# A nanobody against a SPOR domain

The target was a SPOR domain-containing protein from Rhodobacterales, possibly just one domain of a longer chain. The binding site lay mostly across its beta strands and mixed basic side chains with hydrophobic patches.

Target sequence: MQDVDPDTIPAGTRLVQLGAYDSPDVAKQEWDRLAARFGDYLAGKSRVIQLAESGGRNFYRLRAMGFADINDSRRFCSALVAERAECIPVSAK

Starting nanobody: QVKLEESGGGSVQAGGSLRLSCAASGHISTFKIMGWFRQVPGKEREGVARIRTSDGSTWYADSVRDRFTISQDNAKNTVYLQMNSLKLEDTAIYYCTLNFSPLDFDAEHVAVWGQGTQVTVSS

Folding the sequences together gives this model.
Amino acid sequence: MQDVDPDTIPAGTRLVQLGAYDSPDVAKQEWDRLAARFGDYLAGKSRVIQLAESGGRNFYRLRAMGFADINDSRRFCSALVAERAECIPVSAK
Amino acid sequence: QVKLEESGGGSVQAGGSLRLSCAASGHISTFKIMGWFRQVPGKEREGVARIRTSDGSTWYADSVRDRFTISQDNAKNTVYLQMNSLKLEDTAIYYCTLNFSPLDFDAEHVAVWGQGTQVTVSS
């Protein structure tokens, strides 16, 4: 597992969002939980923890990087959602 | 497979009230957050209110705090948006949404959108 700085990710890069949390430590804990549960899907994916602001509050997005195209990220999210896990295909801005 | 049905929109004079309803059906157990977005003509969609269905916790945009109230009927998988003291700037299409998180109000991160219901506030 490799952390990627969100500021280095080119705009348009296909990512998935796995959750939103109050702190980076919680986001890291959730990544470890997801990796234990979905190891085959998350193998070879990079962890991205992105500070964001919405509704007047700061929070942290947990994202995964390493998708070839939008179909790849959609297949990944379909698999997770079928197992009742959060996943939304997104693009880096 | 998932369906969101909004109702209760319409026209009202400024200072008036409306109540929107949204019933969810289908395979919705993964989505922990129901809520409302709105779109003012010519602008991007913005979050209005959310409720966590498990415990009833609520979140509101600052622009509607103390005027709008979100509530739920879990037996019916239905949420309501009571809109009081309506202003001209509340004129918008209101969308019911299913979401994974209460924190991320970004429209691109909404999991399921309803069709929308028009609210028009006139003076």

Numbering is sequential along each chain, not an antibody scheme. All structures and outcomes here were predicted by a model, and none was measured.

The binder engaged mainly through its CDR3 loop (including positions 100 to 111), with CDR1 (including 27 to 30) beside target R84. At each step, a script made replacements in the template, the best design so far.

## The CDR3 loop and its charges

Step 1 combined S to R at position 29, F to W at position 100 and D to S at position 104. Once these were made, the binder was predicted to grip more loosely than the template. It could not be placed reliably on the target. Binder F100 had rested against target E86 and I88, and D104 had paired with R61. Serine removed that charge, while the new arginine risked repelling target R84.

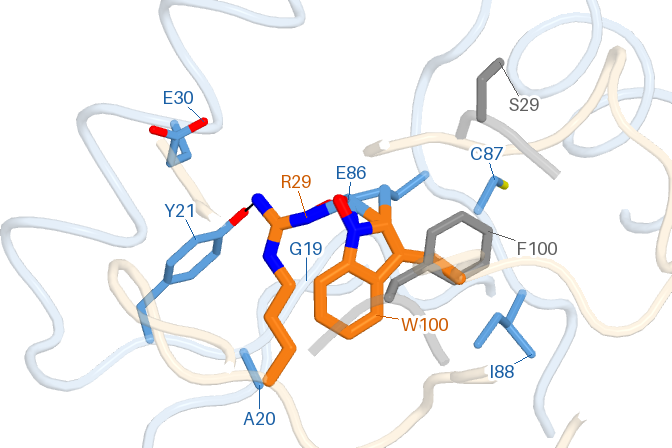
F to W at position 100 and S to R at position 29, with target A20, E86 and I88 (old side chains gray, new ones orange, target blue). The close-ups each come from a single predicted structure, whose polar contacts are dashed; the text counts only contacts that most of the models share.

Step 2 made T to H at position 30, D to S at position 104 and F to Y at position 105. Predicted binding went down, again without a dependable pose. Binder T30 had leaned on target R84, and F105 had only grazed S54. The D104 replacement, shared with step 1, was a natural suspect.

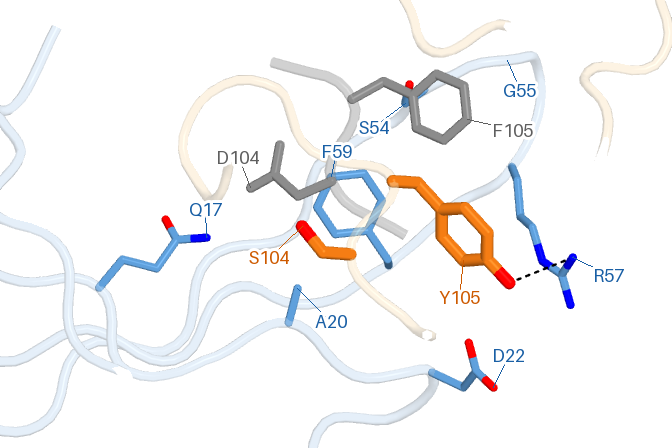
F to Y at position 105 and D to S at position 104, with target Q17, S54 and F59.

In step 3, F to K at position 100 and H to Y at position 109 impaired modelled binding. The binder's placement became uncertain. Its H109 had touched target Q17 and R61 and hydrogen-bonded to R63. Lysine may have suited the greasy I88 poorly, even with acidic E86 nearby.

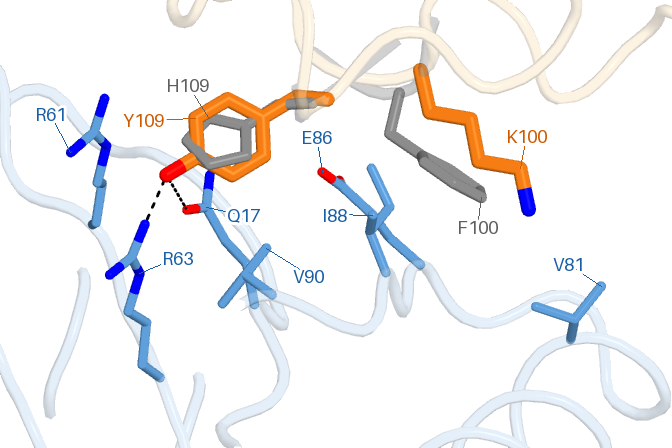
H to Y at position 109 and F to K at position 100, with target R61, R63, E86 and I88.

Step 4, E to Q at position 108, ranked below the template for predicted binding. No reliable pose emerged. Binder E108 had formed a salt bridge with target K93. Glutamine has nearly the same shape but is neutral, so the charge probably mattered.

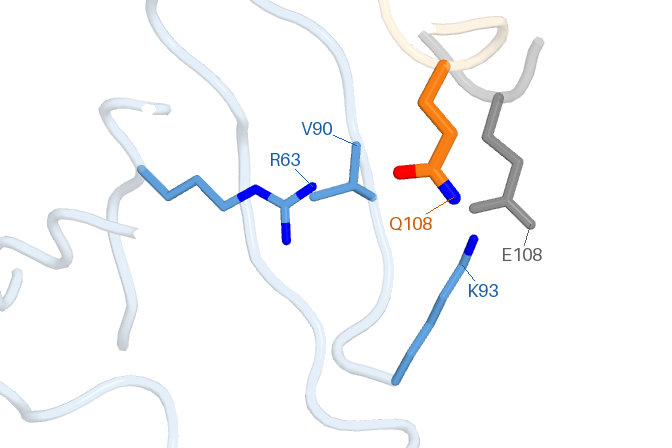
E to Q at position 108, overlaid on the template's pose, with target V90 and K93.

Step 5 brought F to H at position 100, S to L at position 101 and D to Y at position 106. The computed effect was reduced binding, with no settled pose. Binder S101 had brushed target A20 and E86, and D106 had made a salt bridge with R61 that tyrosine could not reproduce.

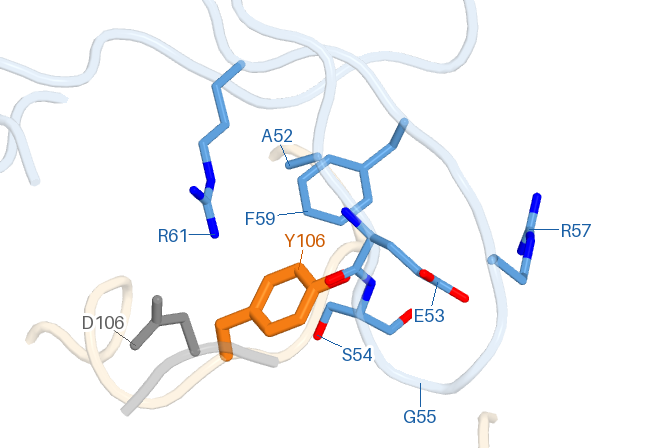
D to Y at position 106, overlaid on the template's pose, with target S54, F59 and R61.

Step 6 tested D to L at position 104 alone, and its predicted binding was judged worse. The model found no convincing placement. Besides pairing with target R61, the aspartate had hydrogen-bonded to Q17 and lain against F59. Leucine, like serine earlier, lacked the charge, suggesting that this spot needed an acid.

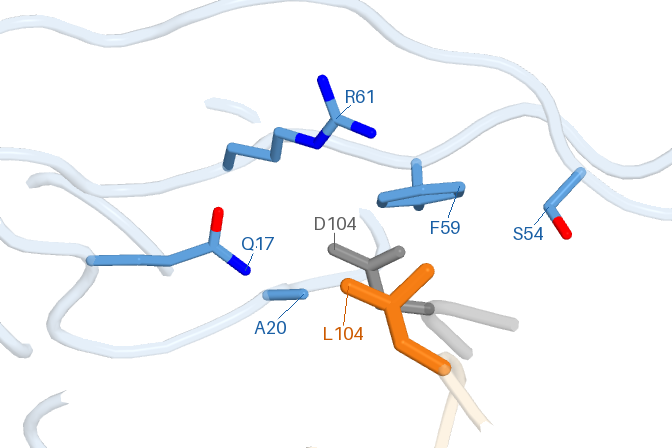
D to L at position 104, with target Q17, F59 and R61.

With step 7's D to N at position 106, the binder was expected to hold more loosely. Its pose was again unresolved. Asparagine kept the size but gave up the salt bridge to target R61, so this template seemed to depend on that charge too.

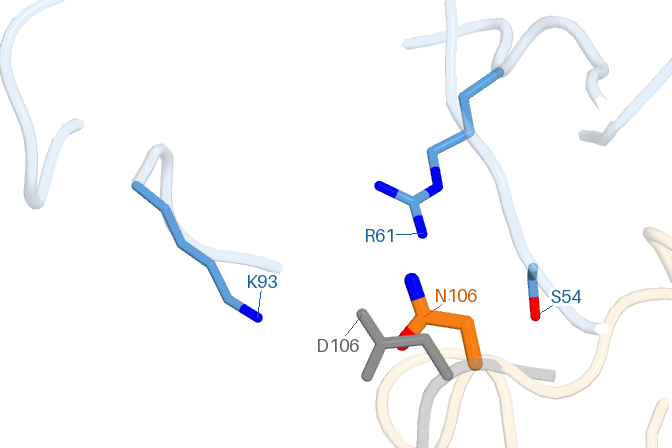
D to N at position 106, overlaid on the template's pose, with target S54, R61 and K93.

## The strand face and the middle of CDR3

Step 8 paired T to I at position 30 with H to Y at position 109. Predicted binding went up sharply, and this became the template. Binder I30 still leaned on target R84. Y109 kept the histidine's contacts, reached V90 and added a hydrogen bond to R61. That wider reach may have helped, although neither replacement was tested alone. It also cast suspicion on the lysine in step 3.

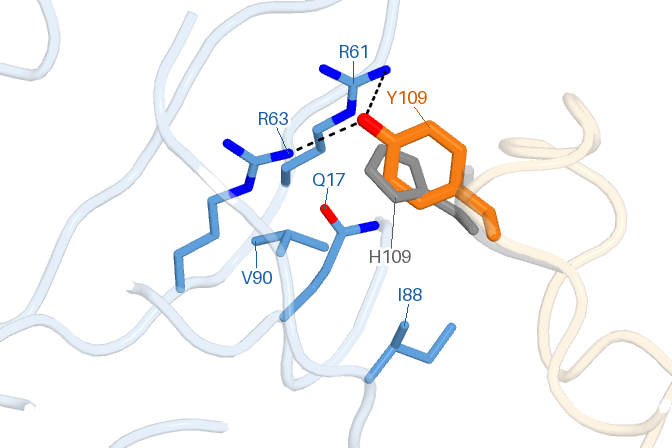
H to Y at position 109, with target Q17, R61, R63 and V90.

In step 9, F to I at position 100 and L to F at position 103 severely impaired modelled binding. No trustworthy pose remained. Binder L103 had nestled among target A20, Y21, R57 and F59. A rigid ring may have fitted badly there, or isoleucine may have covered E86 and I88 less well.

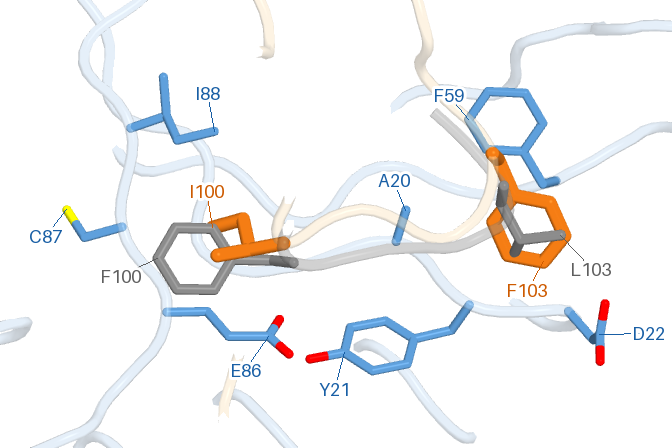
L to F at position 103 and F to I at position 100, with target A20, Y21, F59 and I88.

Step 10, S to E at position 101 with Y to F at position 109, ranked far below the template for predicted binding. The binder could not be positioned with confidence. Phenylalanine lacked the hydroxyl available for bonding to target R61 and R63, while glutamate put a negative charge near target E86. Either could have contributed.

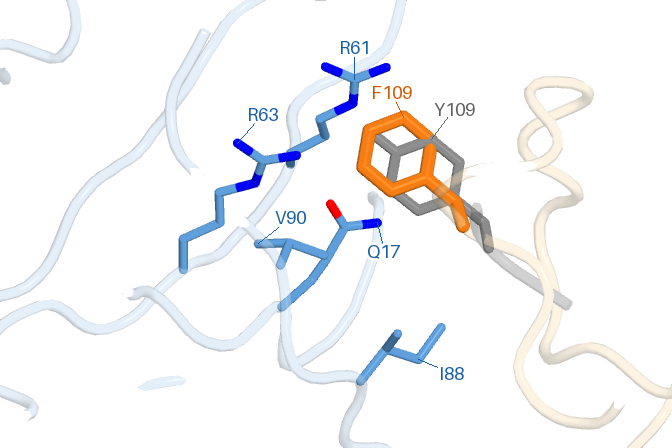
Y to F at position 109, with target Q17, R61 and R63.

Step 11 made only P to D at position 102. The computed effect was improved binding, and the replacement was carried forward. Neither residue touched the target steadily, so contacts did not explain the gain. A change in loop flexibility or longer-range attraction to the basic site was possible.

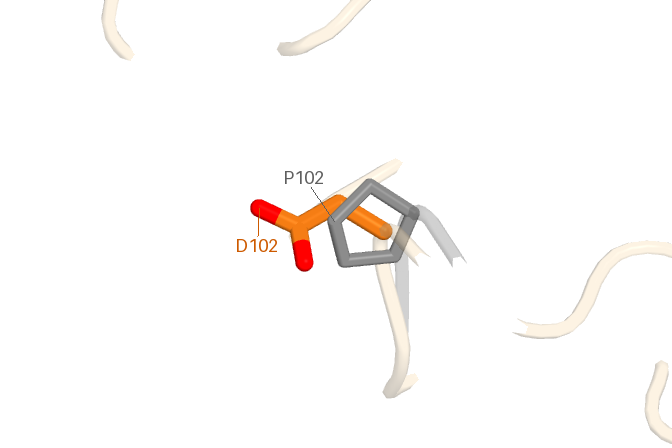
P to D at position 102, with no target residue close enough to draw.

## CDR1 and the flanks of CDR3

Step 12 combined H to R at position 27, S to V at position 101 and F to L at position 105. Predicted binding was judged far worse. Binder H27 had hydrogen-bonded to target R84, whereas arginine placed a like charge beside it, a plausible penalty. V101 still only skimmed the surface, L105 settled against target S54, and binder L103 lost contact with R57.

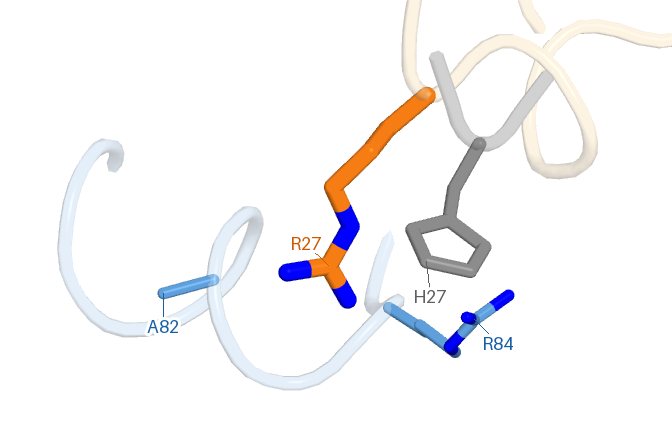
H to R at position 27, with target A82 and R84.

Step 13 made H to E at position 27, F to H at position 100 and Y to I at position 109. The binder was predicted to grip more tightly, and all three entered the template. Binder E27 only grazed target R84, H100 kept the contacts with E86 and I88, and I109 retained just Q17. The thinner contacts did not explain the gain, though glutamate's charge may have suited R84. Tyrosine's hydrogen bonds were evidently dispensable in this combination.

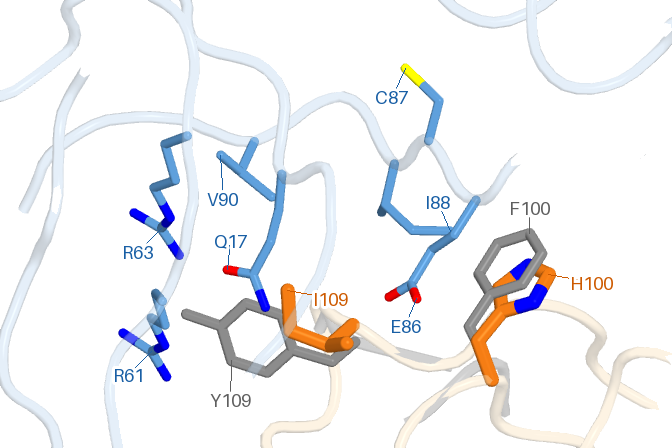
Y to I at position 109 and F to H at position 100, with target Q17, R61, E86 and I88.

Step 14 introduced I to T at position 30, A to P at position 107 and I to N at position 109. Predicted binding went down. Binder T30 met target R84 more fully, A111 gained contact with I88, and position 107 still had no steady partner. N109 traded firm contact with Q17 for glancing ones across the strands, perhaps a poor exchange, though proline could also have strained the loop.

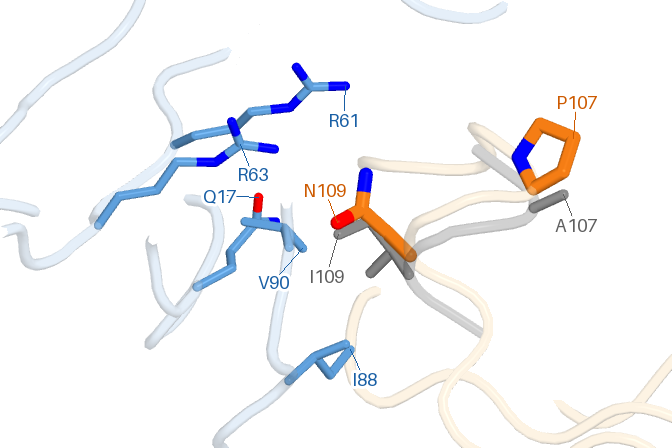
I to N at position 109 and A to P at position 107, with target Q17, R61, R63 and V90.

In step 15, I to V at position 30 and F to L at position 105 weakened modelled binding. Yet binder V30 sat closer against target R84, and L105 pressed against S54 with an added backbone hydrogen bond. These extra contacts left the decline unexplained.

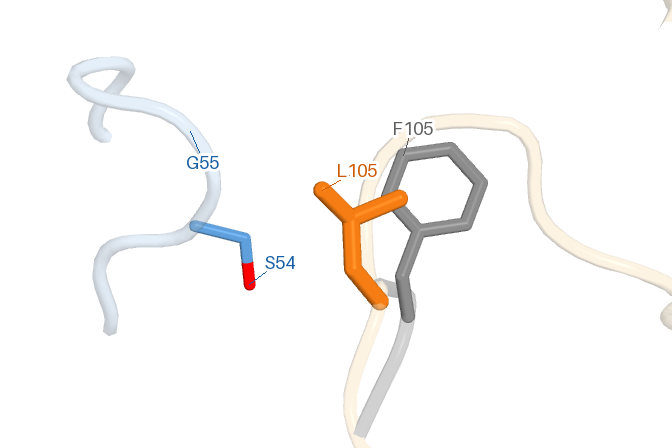
F to L at position 105, with target S54 and G55.

Step 16 combined L to H at position 103, D to A at position 106 and V to Y at position 110. It ranked far lower for predicted binding. Binder H103 kept only target F59 among the leucine's partners, perhaps because a polar ring suited that patch poorly. Positions 106 and 110 lost their faint contacts with R61 and I88. The pose shifted, and binder E108 lost its hold on target V90 and the S91 backbone.

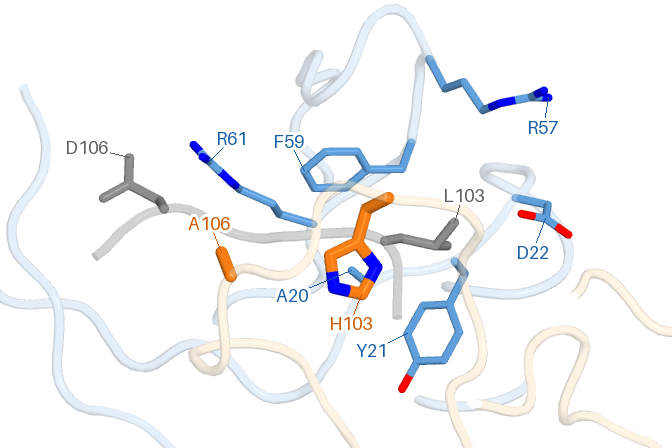
L to H at position 103 and D to A at position 106, with target A20, Y21, F59 and R61.

## The whole interface

The best design came from step 13, with a confidently modelled interface and far better predicted binding than the start. It carried E27, I30, H100, D102 and I109.

Final nanobody: QVKLEESGGGSVQAGGSLRLSCAASGEISIFKIMGWFRQVPGKEREGVARIRTSDGSTWYADSVRDRFTISQDNAKNTVYLQMNSLKLEDTAIYYCTLNHSDLDFDAEIVAVWGQGTQVTVSS

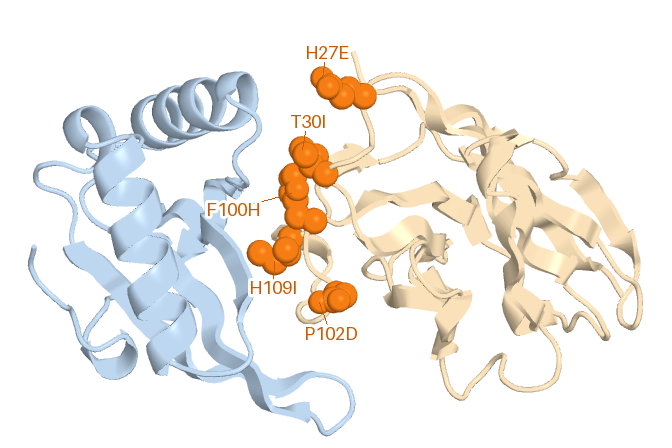
The final complex, with the target pale blue, the binder pale orange and side chains that differ from the start as orange spheres.

The predictions favored acids facing this target's basic residues: binder D104 at target R61 and Q17, and E108 at K93. Removing either charge alone lowered predicted binding. So did neutralizing D106, although its contact later faded. Aspartate at position 102 helped without steady contact.

They also favored leucine at position 103 against target A20, Y21, R57 and F59, a modest ring (histidine or phenylalanine) at 100 over E86 and I88, and isoleucine or tyrosine at 109 beside Q17. These preferences, like isoleucine at 30, came from combined replacements and were less certain.

The choices to avoid, by these predictions, were neutralizing the CDR3 acids and, more tentatively, putting arginine near target R84, a ring at binder position 103 or larger side chains at 101. Extra contacts alone did not reliably improve a design.